# Nanobody variants against a bleomycin resistance protein

The target was the bleomycin resistance protein from Bacteroidota.

Target sequence: MQFLSLRPFIPSGKNFQWSKEFFQEIGFNCTWDMGGYAGFENGNCKFILQDYDQKEFAENLMITVNVPDIVAFRTALLEKQFPQKFGIRMGEISDQPYGREVNIIDLAGVCWHFVE

Starting nanobody, numbered sequentially along the chain: EVQLVESGGGVVQPGGSLRLSCAASGFIFSLLIMYWYRQAAGIERELIASINPGGSTKYVDSVKGRFTISRDNSENTMYLQMNSLRAEDTGLYYCATFQLADDGMVPVWGQGTLVTVSS

Computed backbone of the complex, before any changes:
Amino acid sequence: MQFLSLRPFIPSGKNFQWSKEFFQEIGFNCTWDMGGYAGFENGNCKFILQDYDQKEFAENLMITVNVPDIVAFRTALLEKQFPQKFGIRMGEISDQPYGREVNIIDLAGVCWHFVE
Amino acid sequence: EVQLVESGGGVVQPGGSLRLSCAASGFIFSLLIMYWYRQAAGIERELIASINPGGSTKYVDSVKGRFTISRDNSENTMYLQMNSLRAEDTGLYYCATFQLADDGMVPVWGQGTLVTVSS
Repeated sequence: MQFLSLRPFIPSGKNFQWSKEFFQEIGFNCTWDMGGYAGFENGNCKFILQDYDQKEFAENLMITVNVPDIVAFRTALLEKQFPQKFGIRMGEISDQPYGREVNIIDLAGVCWHFVE
Repeated sequence: EVQLVESGGGVVQPGGSLRLSCAASGFIFSLLIMYWYRQAAGIERELIASINPGGSTKYVDSVKGRFTISRDNSENTMYLQMNSLRAEDTGLYYCATFQLADDGMVPVWGQGTLVTVSS
């Protein structure tokens, strides 16, 4: 048996439309949007954004996304003033046993590990 | 498969009240965003209210303050309390949700329940 894809439902936080902009500026593409759900993808990385705000649930969720160049990734976001625009926290590059990473807390409180 | 059945429609005078119900079966109701739509004769179906899994609600301006959407997850039922009804509220009222399809979400509709506001 081969699995073909994995696609979690991710809470948007209070403002679904603003959350869509957040994920588009981070680098995902919105491929469909209907009924308070929106599909996002970049390559094989896919998720469904749901219009839903539940901090306890979101704050206990972590997602890892592998990127080819963490310095380029972080620099591009800083040049856009991404953390300031969305009022979110973006970490510095840190060395981990599994690679270099940047942590971003999204608008709902989900922690995204972008890892080289 | 998700199935939706509306009830509670009827004939009412202007200024009156009705409470619509939407009974859901199939997928887990508590995880769904639920909607009420209405359709007047000769007009396209319009969204009037929605309620998400956490209970957050949205309304179109024409019903704000008069209609209240709510849900009872233990009974798999959504409600629409309609107060201060007007002639222009006459129409078929549909509950709706969305379910997964191959590359997106597709709507699921109930059969509709008729509300007539007669002067």

All structures and outcomes here were predicted computationally, and none was tested by experiment.

## Candidate 1: Leu32Phe/Gly104Arg

Binder Leu32 in CDR1 only grazed target Tyr37, and Gly104 in CDR3 hardly reached target Trp32. With Leu32Phe/Gly104Arg, predicted affinity rose, and this candidate became the current lead.

Arg104 lay against Trp32, while Phe32 made only glancing contact with target Tyr37 and Gln50. Backbone hydrogen bonds appeared from binder Asp102 and Asp103 to target Arg7, and from Asp103 to Trp32, although binder Met105 left target Met34. Covering the indole ring may have steadied CDR3, but neither edit was tested alone.

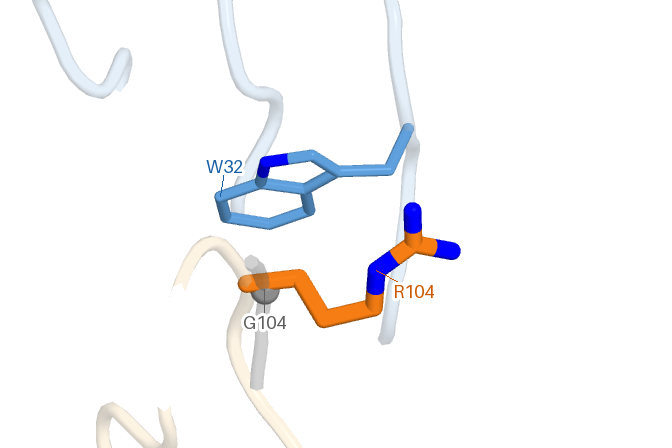
Gly104Arg beside target Trp32, with the old side chain gray, the new one orange and target residues blue. These views use one predicted model apiece and draw its polar contacts as dashes; the discussion ignores those that don't recur across predictions.

## Candidate 2: Gly54Val/Lys58His

In the binder's CDR2, Gly54 brushed target Tyr52 and Lys58 formed a salt bridge with target Asp51. Gly54Val/Lys58His made predicted affinity fall sharply, and the lead was kept.

No reliable binding pose emerged. Glycine allows backbone angles that valine resists, so the loop may have been strained, though the lysine's replacement could also have mattered.

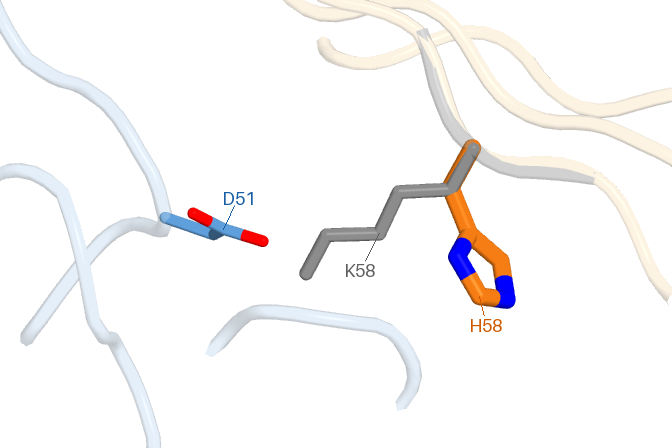
Lys58His near target Asp51, with the variant overlaid on the earlier design's pose.

## Candidate 3: Ile33Val/Arg104Val

Binder Ile33 in CDR1 rested on target Gly36 and Tyr37, with its backbone hydrogen bonded to the latter, while Arg104 covered target Trp32. Predicted affinity fell steeply with Ile33Val/Arg104Val, and both edits were dropped.

The binder could not be placed with confidence. Both side chains became shorter, which plausibly loosened the packing of two loops at once.

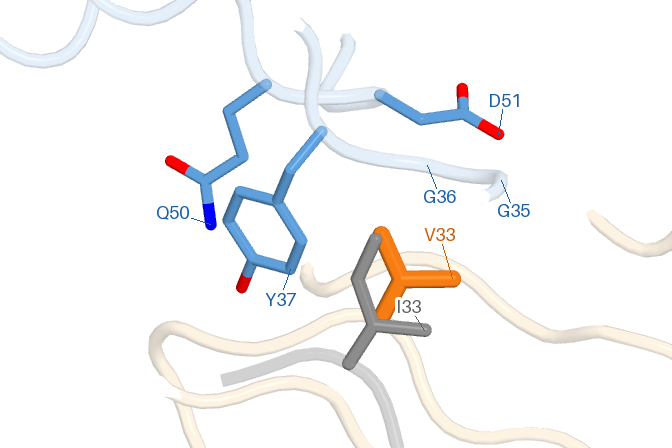
Ile33Val among target Gly35, Gly36, Tyr37, Gln50 and Asp51.

## Candidate 4: Lys58Ser/Asp103Ile

Lys58Ser/Asp103Ile replaced the binder lysine paired with target Asp51 and the CDR3 aspartate whose backbone bonded to target Arg7 and Trp32. Predicted affinity was essentially unchanged, so the current lead stayed.

Ser58 had no lasting contact. Ile103 kept the bond to Trp32 and packed against Arg7 instead of bonding to it. Binder Met105 regained target Met34, while binder Phe98 lost target Gly35. Either the salt bridge contributed little or the new packing offset its loss.

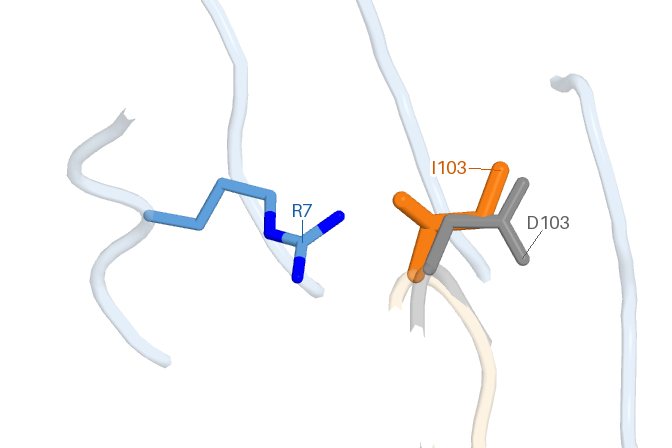
Asp103Ile next to target Arg7.

## Candidate 5: Phe98Pro/Arg104Gly

Within CDR3, binder Phe98 lay across target Met34, Gly35 and Tyr37, and Arg104 leaned on target Trp32. Phe98Pro/Arg104Gly brought a large fall in predicted affinity and was set aside.

The complex was too uncertain to read. Glycine left no side chain to cover the tryptophan, and proline, which lacks a backbone NH, may have distorted the base of the loop.

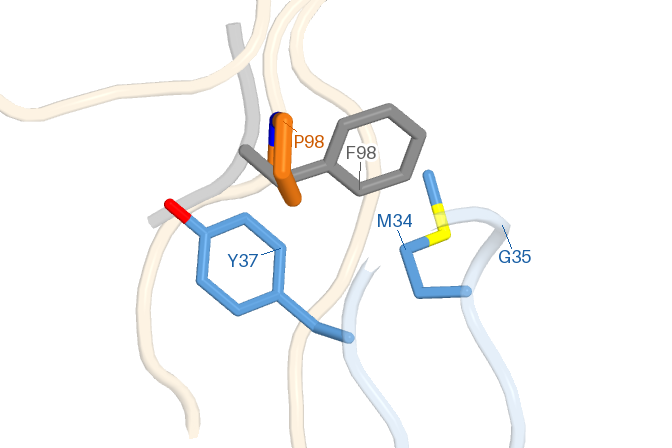
Phe98Pro with target Met34, Gly35 and Tyr37.

## Candidate 6: Gly54Arg/Asp103Asn

Binder Gly54 sat at the edge of target Tyr52, and Asp103 held target Arg7 and Trp32 through its backbone. After Gly54Arg/Asp103Asn, predicted affinity fell far below that of the current lead.

There was no dependable pose to inspect. Asparagine can make the same backbone bonds as aspartate, so the bulky replacement for glycine seemed the likelier cause.

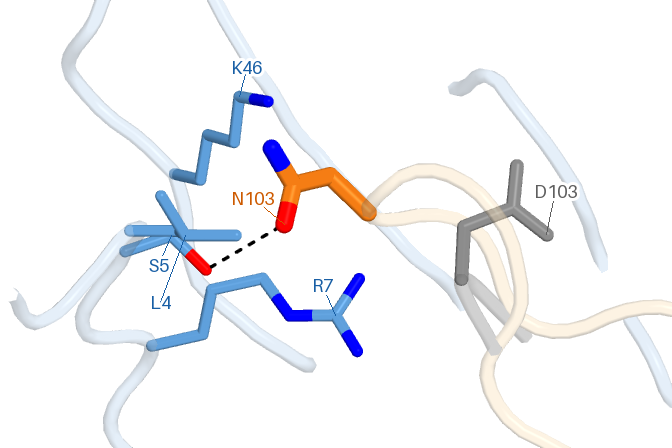
Asp103Asn near target Leu4, Ser5, Arg7 and Lys46.

## Candidate 7: Ile33Leu/Pro53Asp

Ile33Leu/Pro53Asp altered the binder isoleucine seated on target Gly36 and Tyr37, and the CDR2 proline resting against target Tyr52. Predicted affinity fell, and neither edit was retained.

The binder's position was uncertain. Leucine branches farther from the backbone than isoleucine and may have fitted less well, while charged aspartate is generally a poorer partner than proline for an aromatic face.

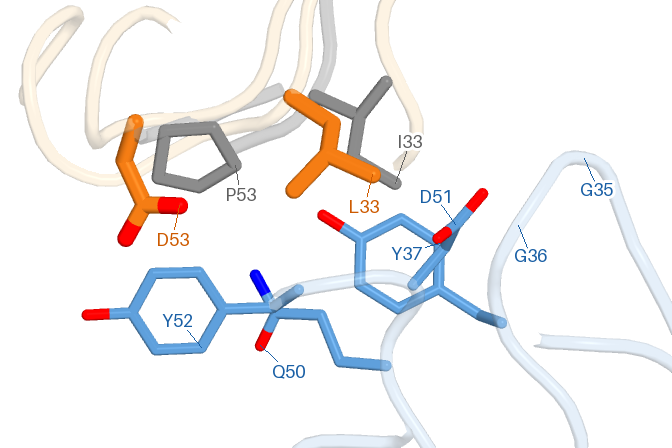
Ile33Leu/Pro53Asp with target residues including Gly36, Tyr37 and Tyr52.

## Candidate 8: Asn52Lys/Gly54Ile

Binder Asn52 in CDR2 hydrogen bonded to the backbone of target Asp51, and Gly54 lightly touched target Tyr52. A steep fall in predicted affinity followed Asn52Lys/Gly54Ile, leaving the lead in place.

No trustworthy arrangement was found. Lysine was probably too long to reproduce asparagine's bond, and isoleucine may have strained the turn.

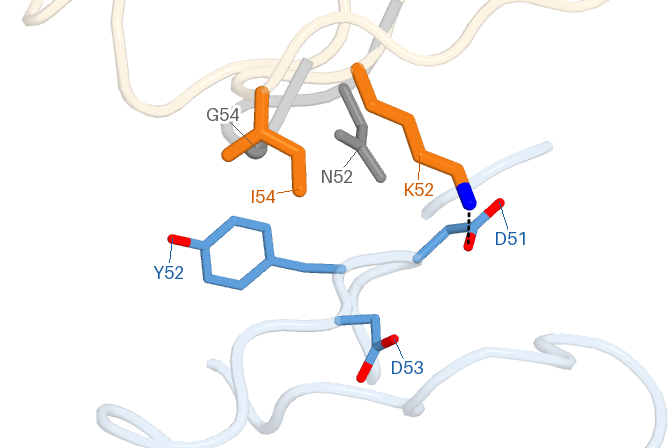
Asn52Lys/Gly54Ile beside target Asp51, Tyr52 and Asp53.

## Candidate 9: Ile33Val/Tyr35Glu

In CDR1, binder Ile33 contacted target Gly36 and Tyr37, while binder Tyr35 lay on target Gly35 and hydrogen bonded to its backbone. With Ile33Val/Tyr35Glu, predicted affinity fell, and the pair was discarded.

Val33 kept the packing and backbone bond with Tyr37 but no longer reached Gly36, and Glu35 scarcely met Gly35. Glycines leave the target's backbone exposed, and the smaller side chains apparently covered it less well.

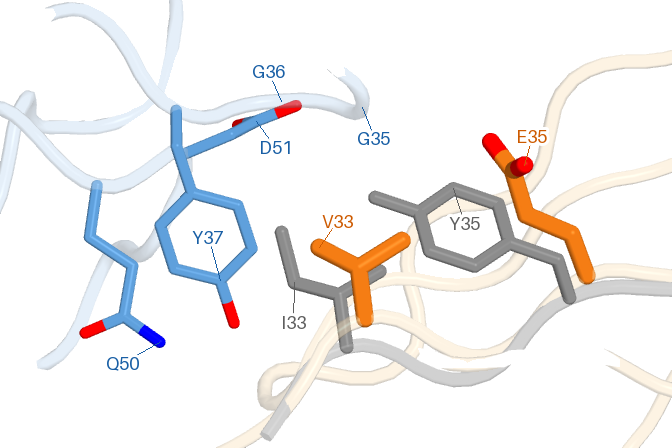
Ile33Val/Tyr35Glu with target Gly35, Gly36, Tyr37, Gln50 and Asp51.

## Candidate 10: Ile33Thr/Gly54Ala

Ile33Thr/Gly54Ala changed the binder residue covering target Gly36 and Tyr37, along with the glycine skimming target Tyr52. Predicted affinity fell heavily, and the current lead stood.

New contacts could not be assigned reliably. Threonine put a hydroxyl where hydrocarbon had packed, and even alanine's methyl group may have hindered the CDR2 turn.

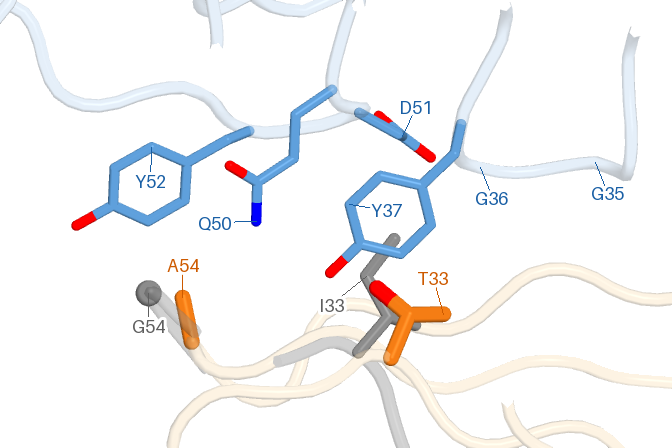
Ile33Thr/Gly54Ala near target residues including Gly36, Tyr37 and Tyr52.

## Candidate 11: Ile33Ala/Lys58His

Binder Ile33 fitted against target Gly36 and Tyr37, and Lys58 paired with target Asp51. Under Ile33Ala/Lys58His, predicted affinity fell a long way, so neither edit was kept.

The pose was unresolved. Alanine removed most of the packing surface at position 33, a plausible cause, but His58 had also appeared in candidate 2 and could have shared the blame.

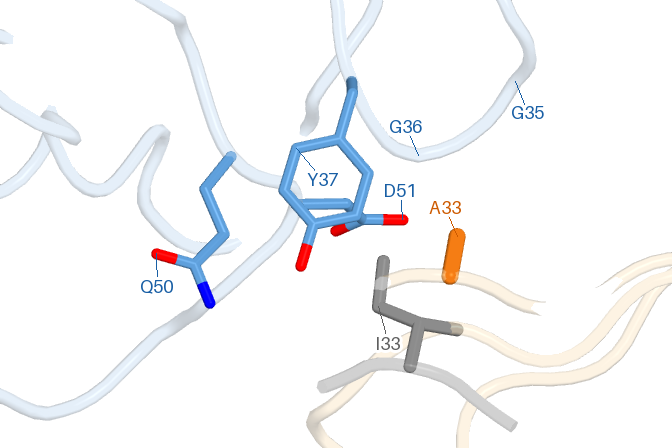
Ile33Ala among target Gly35, Gly36, Tyr37, Gln50 and Asp51.

## Candidate 12: Pro53Ile/Asp102Ala

Binder Pro53 pressed against target Tyr52, and the backbone of Asp102 in CDR3 bonded to target Arg7. Predicted affinity fell with Pro53Ile/Asp102Ala, which was not adopted.

Both new residues preserved those contacts, but binder Leu31 lost its backbone hydrogen bond to target Gln50. Proline's rigidity may have helped to position the neighboring CDR1, an effect that the edited residues' own contacts would not reveal.

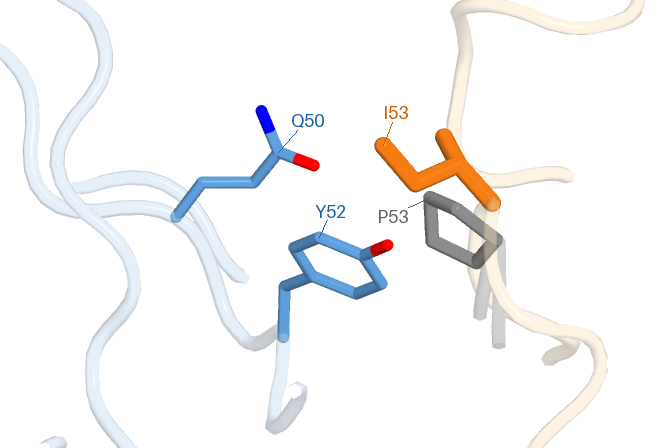
Pro53Ile beside target Gln50 and Tyr52.

## Candidate 13: Tyr35Trp/Asp102Ser

Tyr35Trp/Asp102Ser replaced the binder tyrosine that covered and bonded to target Gly35, and the aspartate whose backbone met target Arg7. The result was a large fall in predicted affinity, with no change of lead.

The prediction gave no secure pose. Serine could still offer a backbone bond, whereas tryptophan lacks tyrosine's hydroxyl and may have been too broad for the site.

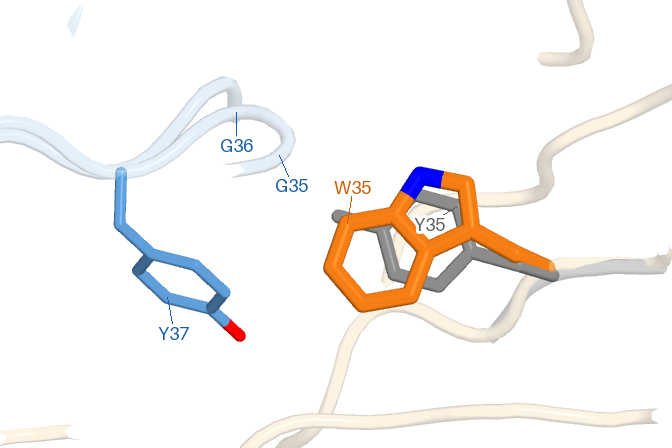
Tyr35Trp near target Gly35, Gly36 and Tyr37, with the variant overlaid on the earlier design's pose.

## Candidate 14: Asn52Leu/Asp103Ile

Binder Asn52 bonded to the backbone of target Asp51, while Asp103 used its own backbone to engage target Arg7 and Trp32. Predicted affinity fell sharply for Asn52Leu/Asp103Ile, and it went no further.

The binding geometry was uncertain. Ile103 had been tolerated in candidate 4, albeit with a different partner edit, so suspicion rested on Leu52, whose side chain cannot hydrogen bond.

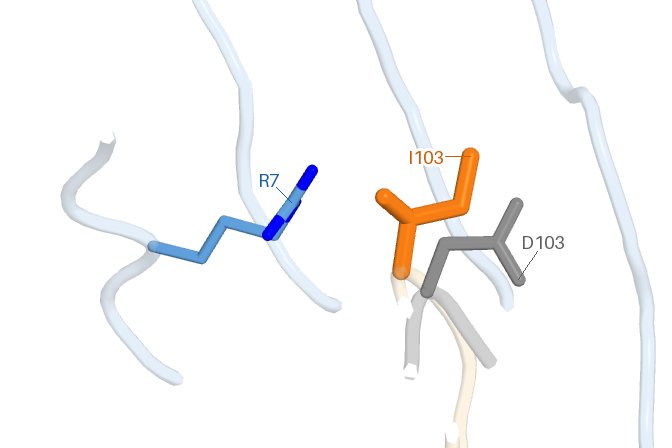
Asp103Ile alongside target Arg7.

## Candidate 15: Phe98Ala/Arg104Tyr

Binder Phe98 spanned target Met34, Gly35 and Tyr37, and Arg104 lay along target Trp32. With Phe98Ala/Arg104Tyr, predicted affinity rose greatly, and both edits entered the current lead.

Ala98 still touched Met34 and Tyr37, and Tyr104 stayed against Trp32. Binder Tyr35, Met105 and Pro107 all gained packing against target Met34. Removing the phenyl ring may have let these neighbors close around the methionine, although the new tyrosine could also have contributed.

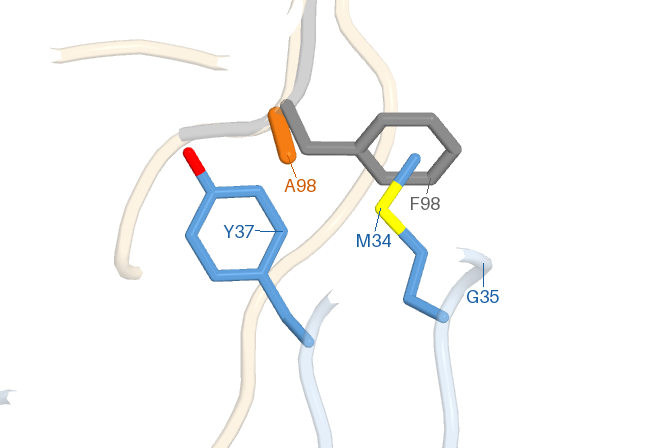
Phe98Ala with target Met34, Gly35 and Tyr37.

## Candidate 16: Gly54Pro/Asp102Lys

In the new lead, binder Gly54 still only grazed target Tyr52, and Asp102 kept its backbone bond to target Arg7. Gly54Pro/Asp102Lys caused predicted affinity to fall and was dropped.

Pro54 packed against Tyr52 and Lys102 retained the bond, so the contacts did not explain the loss. Strain in the turn or repulsion between the lysine and Arg7 were possibilities.

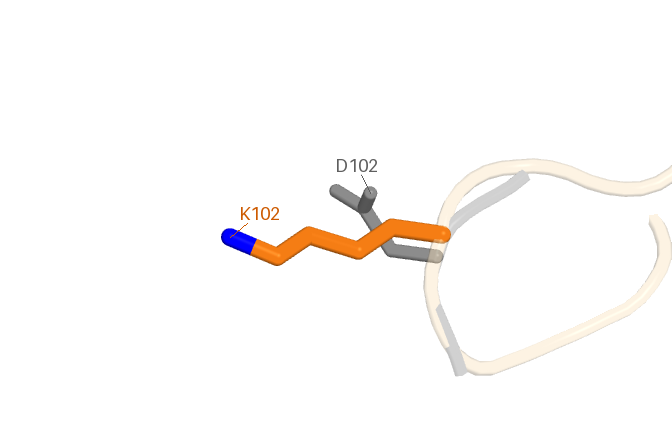
Asp102Lys, with no target residue close enough to be drawn.

## Candidate 17: Ile33Phe/Ala98His

Binder Ile33 and Ala98 both met target Tyr37, the former also touching target Gly36 and the latter target Met34. Predicted affinity fell steeply after Ile33Phe/Ala98His, and the current lead remained.

No convincing pose was obtained. Phenylalanine may have overfilled the isoleucine's space, and histidine brought a polar ring into a largely nonpolar cluster.

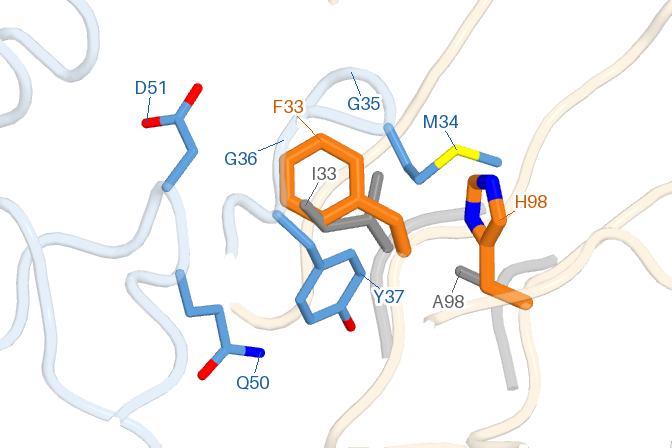
Ile33Phe/Ala98His among target residues including Met34, Gly36 and Tyr37.

## Candidate 18: Asp102Ala/Tyr104Arg

The backbone of binder Asp102 bonded to target Arg7, and Tyr104 rested on target Trp32. Asp102Ala/Tyr104Arg produced a rise in predicted affinity and became the current lead.

Arg104 packed against Trp32 as the tyrosine had, while Ala102 had no persistent target contact, so the contacts offered no clear reason. Ala102 had accompanied a fall in candidate 12, suggesting that its partner edit or its surroundings mattered. Tyr104 was evidently unnecessary for high predicted affinity.

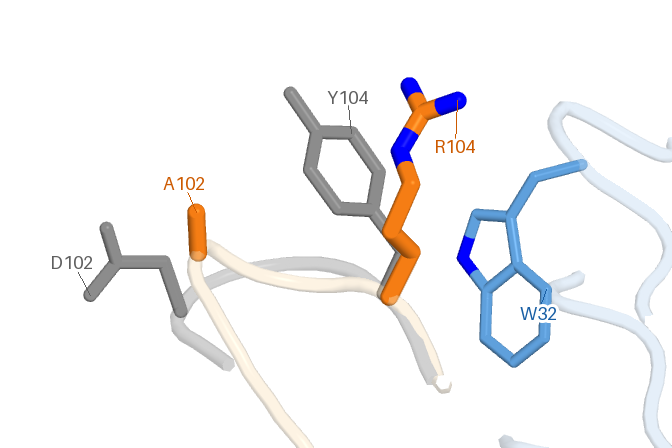
Asp102Ala/Tyr104Arg shown with target Trp32.

## Candidate 19: Ile33Thr/Asn52His

Ile33Thr/Asn52His changed the binder isoleucine lying on target Gly36 and Tyr37 and the asparagine bonded to the backbone of target Asp51. Predicted affinity fell far, and both edits were rejected.

The binder had no well-defined placement. Threonine offered less nonpolar surface, and histidine may have held its hydrogen bonding atoms in an unsuitable position.

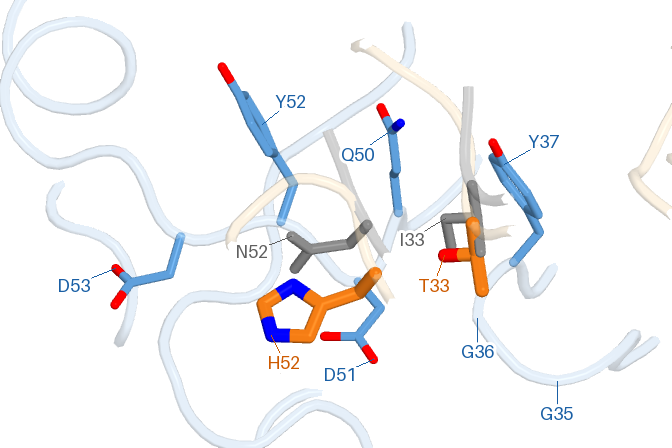
Ile33Thr/Asn52His near target residues including Gly36, Tyr37 and Asp51.

## The best design and what the target favored

Candidate 18 ranked best overall, differing from the start by Leu32Phe/Phe98Ala/Asp102Ala/Gly104Arg. Its predicted affinity was far higher than the starting design's, and its interface was modelled with confidence.

Final sequence: EVQLVESGGGVVQPGGSLRLSCAASGFIFSLFIMYWYRQAAGIERELIASINPGGSTKYVDSVKGRFTISRDNSENTMYLQMNSLRAEDTGLYYCATAQLAADRMVPVWGQGTLVTVSS

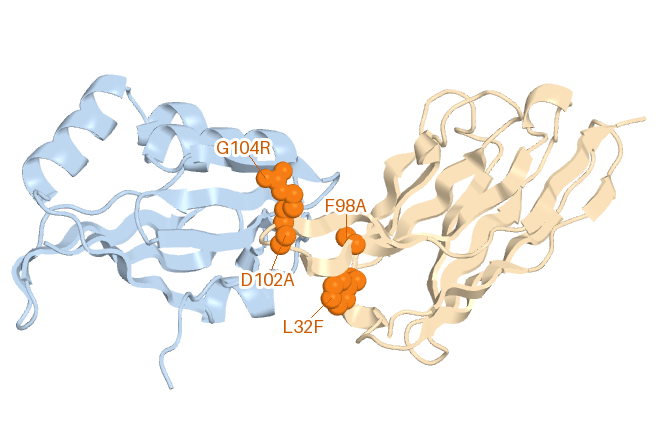
The whole final complex, with the target pale blue, the binder pale orange and side chains that differ from the start as orange spheres.

The predictions favored close, mostly nonpolar cover of the target from Trp32 to Tyr37. In CDR1, that meant branched, hydrophobic Ile33 over target Gly36 and Tyr37, and Tyr35 touching target Met34 while bonding to the backbone of target Gly35. In CDR3, small Ala98 joined Met105 and Pro107 around Met34, with Met105 also reaching target Phe9, Trp32 and Tyr37. Binder position 104 suited a long or aromatic side chain, arginine or tyrosine, against Trp32.

In CDR2, the predictions favored the short amide of Asn52 for the backbone of target Asp51, the ring of Pro53 against target Tyr52, and glycine at position 54. The binder's backbone supplied further hydrogen bonds, from Leu31 to target Gln50 and from Asp103 to target Arg7 and Trp32. The salt bridge from binder Lys58 to Asp51 remained, but appeared replaceable in one pairing.

The predictions argued against replacing binder Ile33, Tyr35, Asn52, Pro53 or Gly54, and against proline or histidine at position 98. Every candidate with such an edit lost predicted affinity, though edits always came in pairs, so the role of each position remained an inference.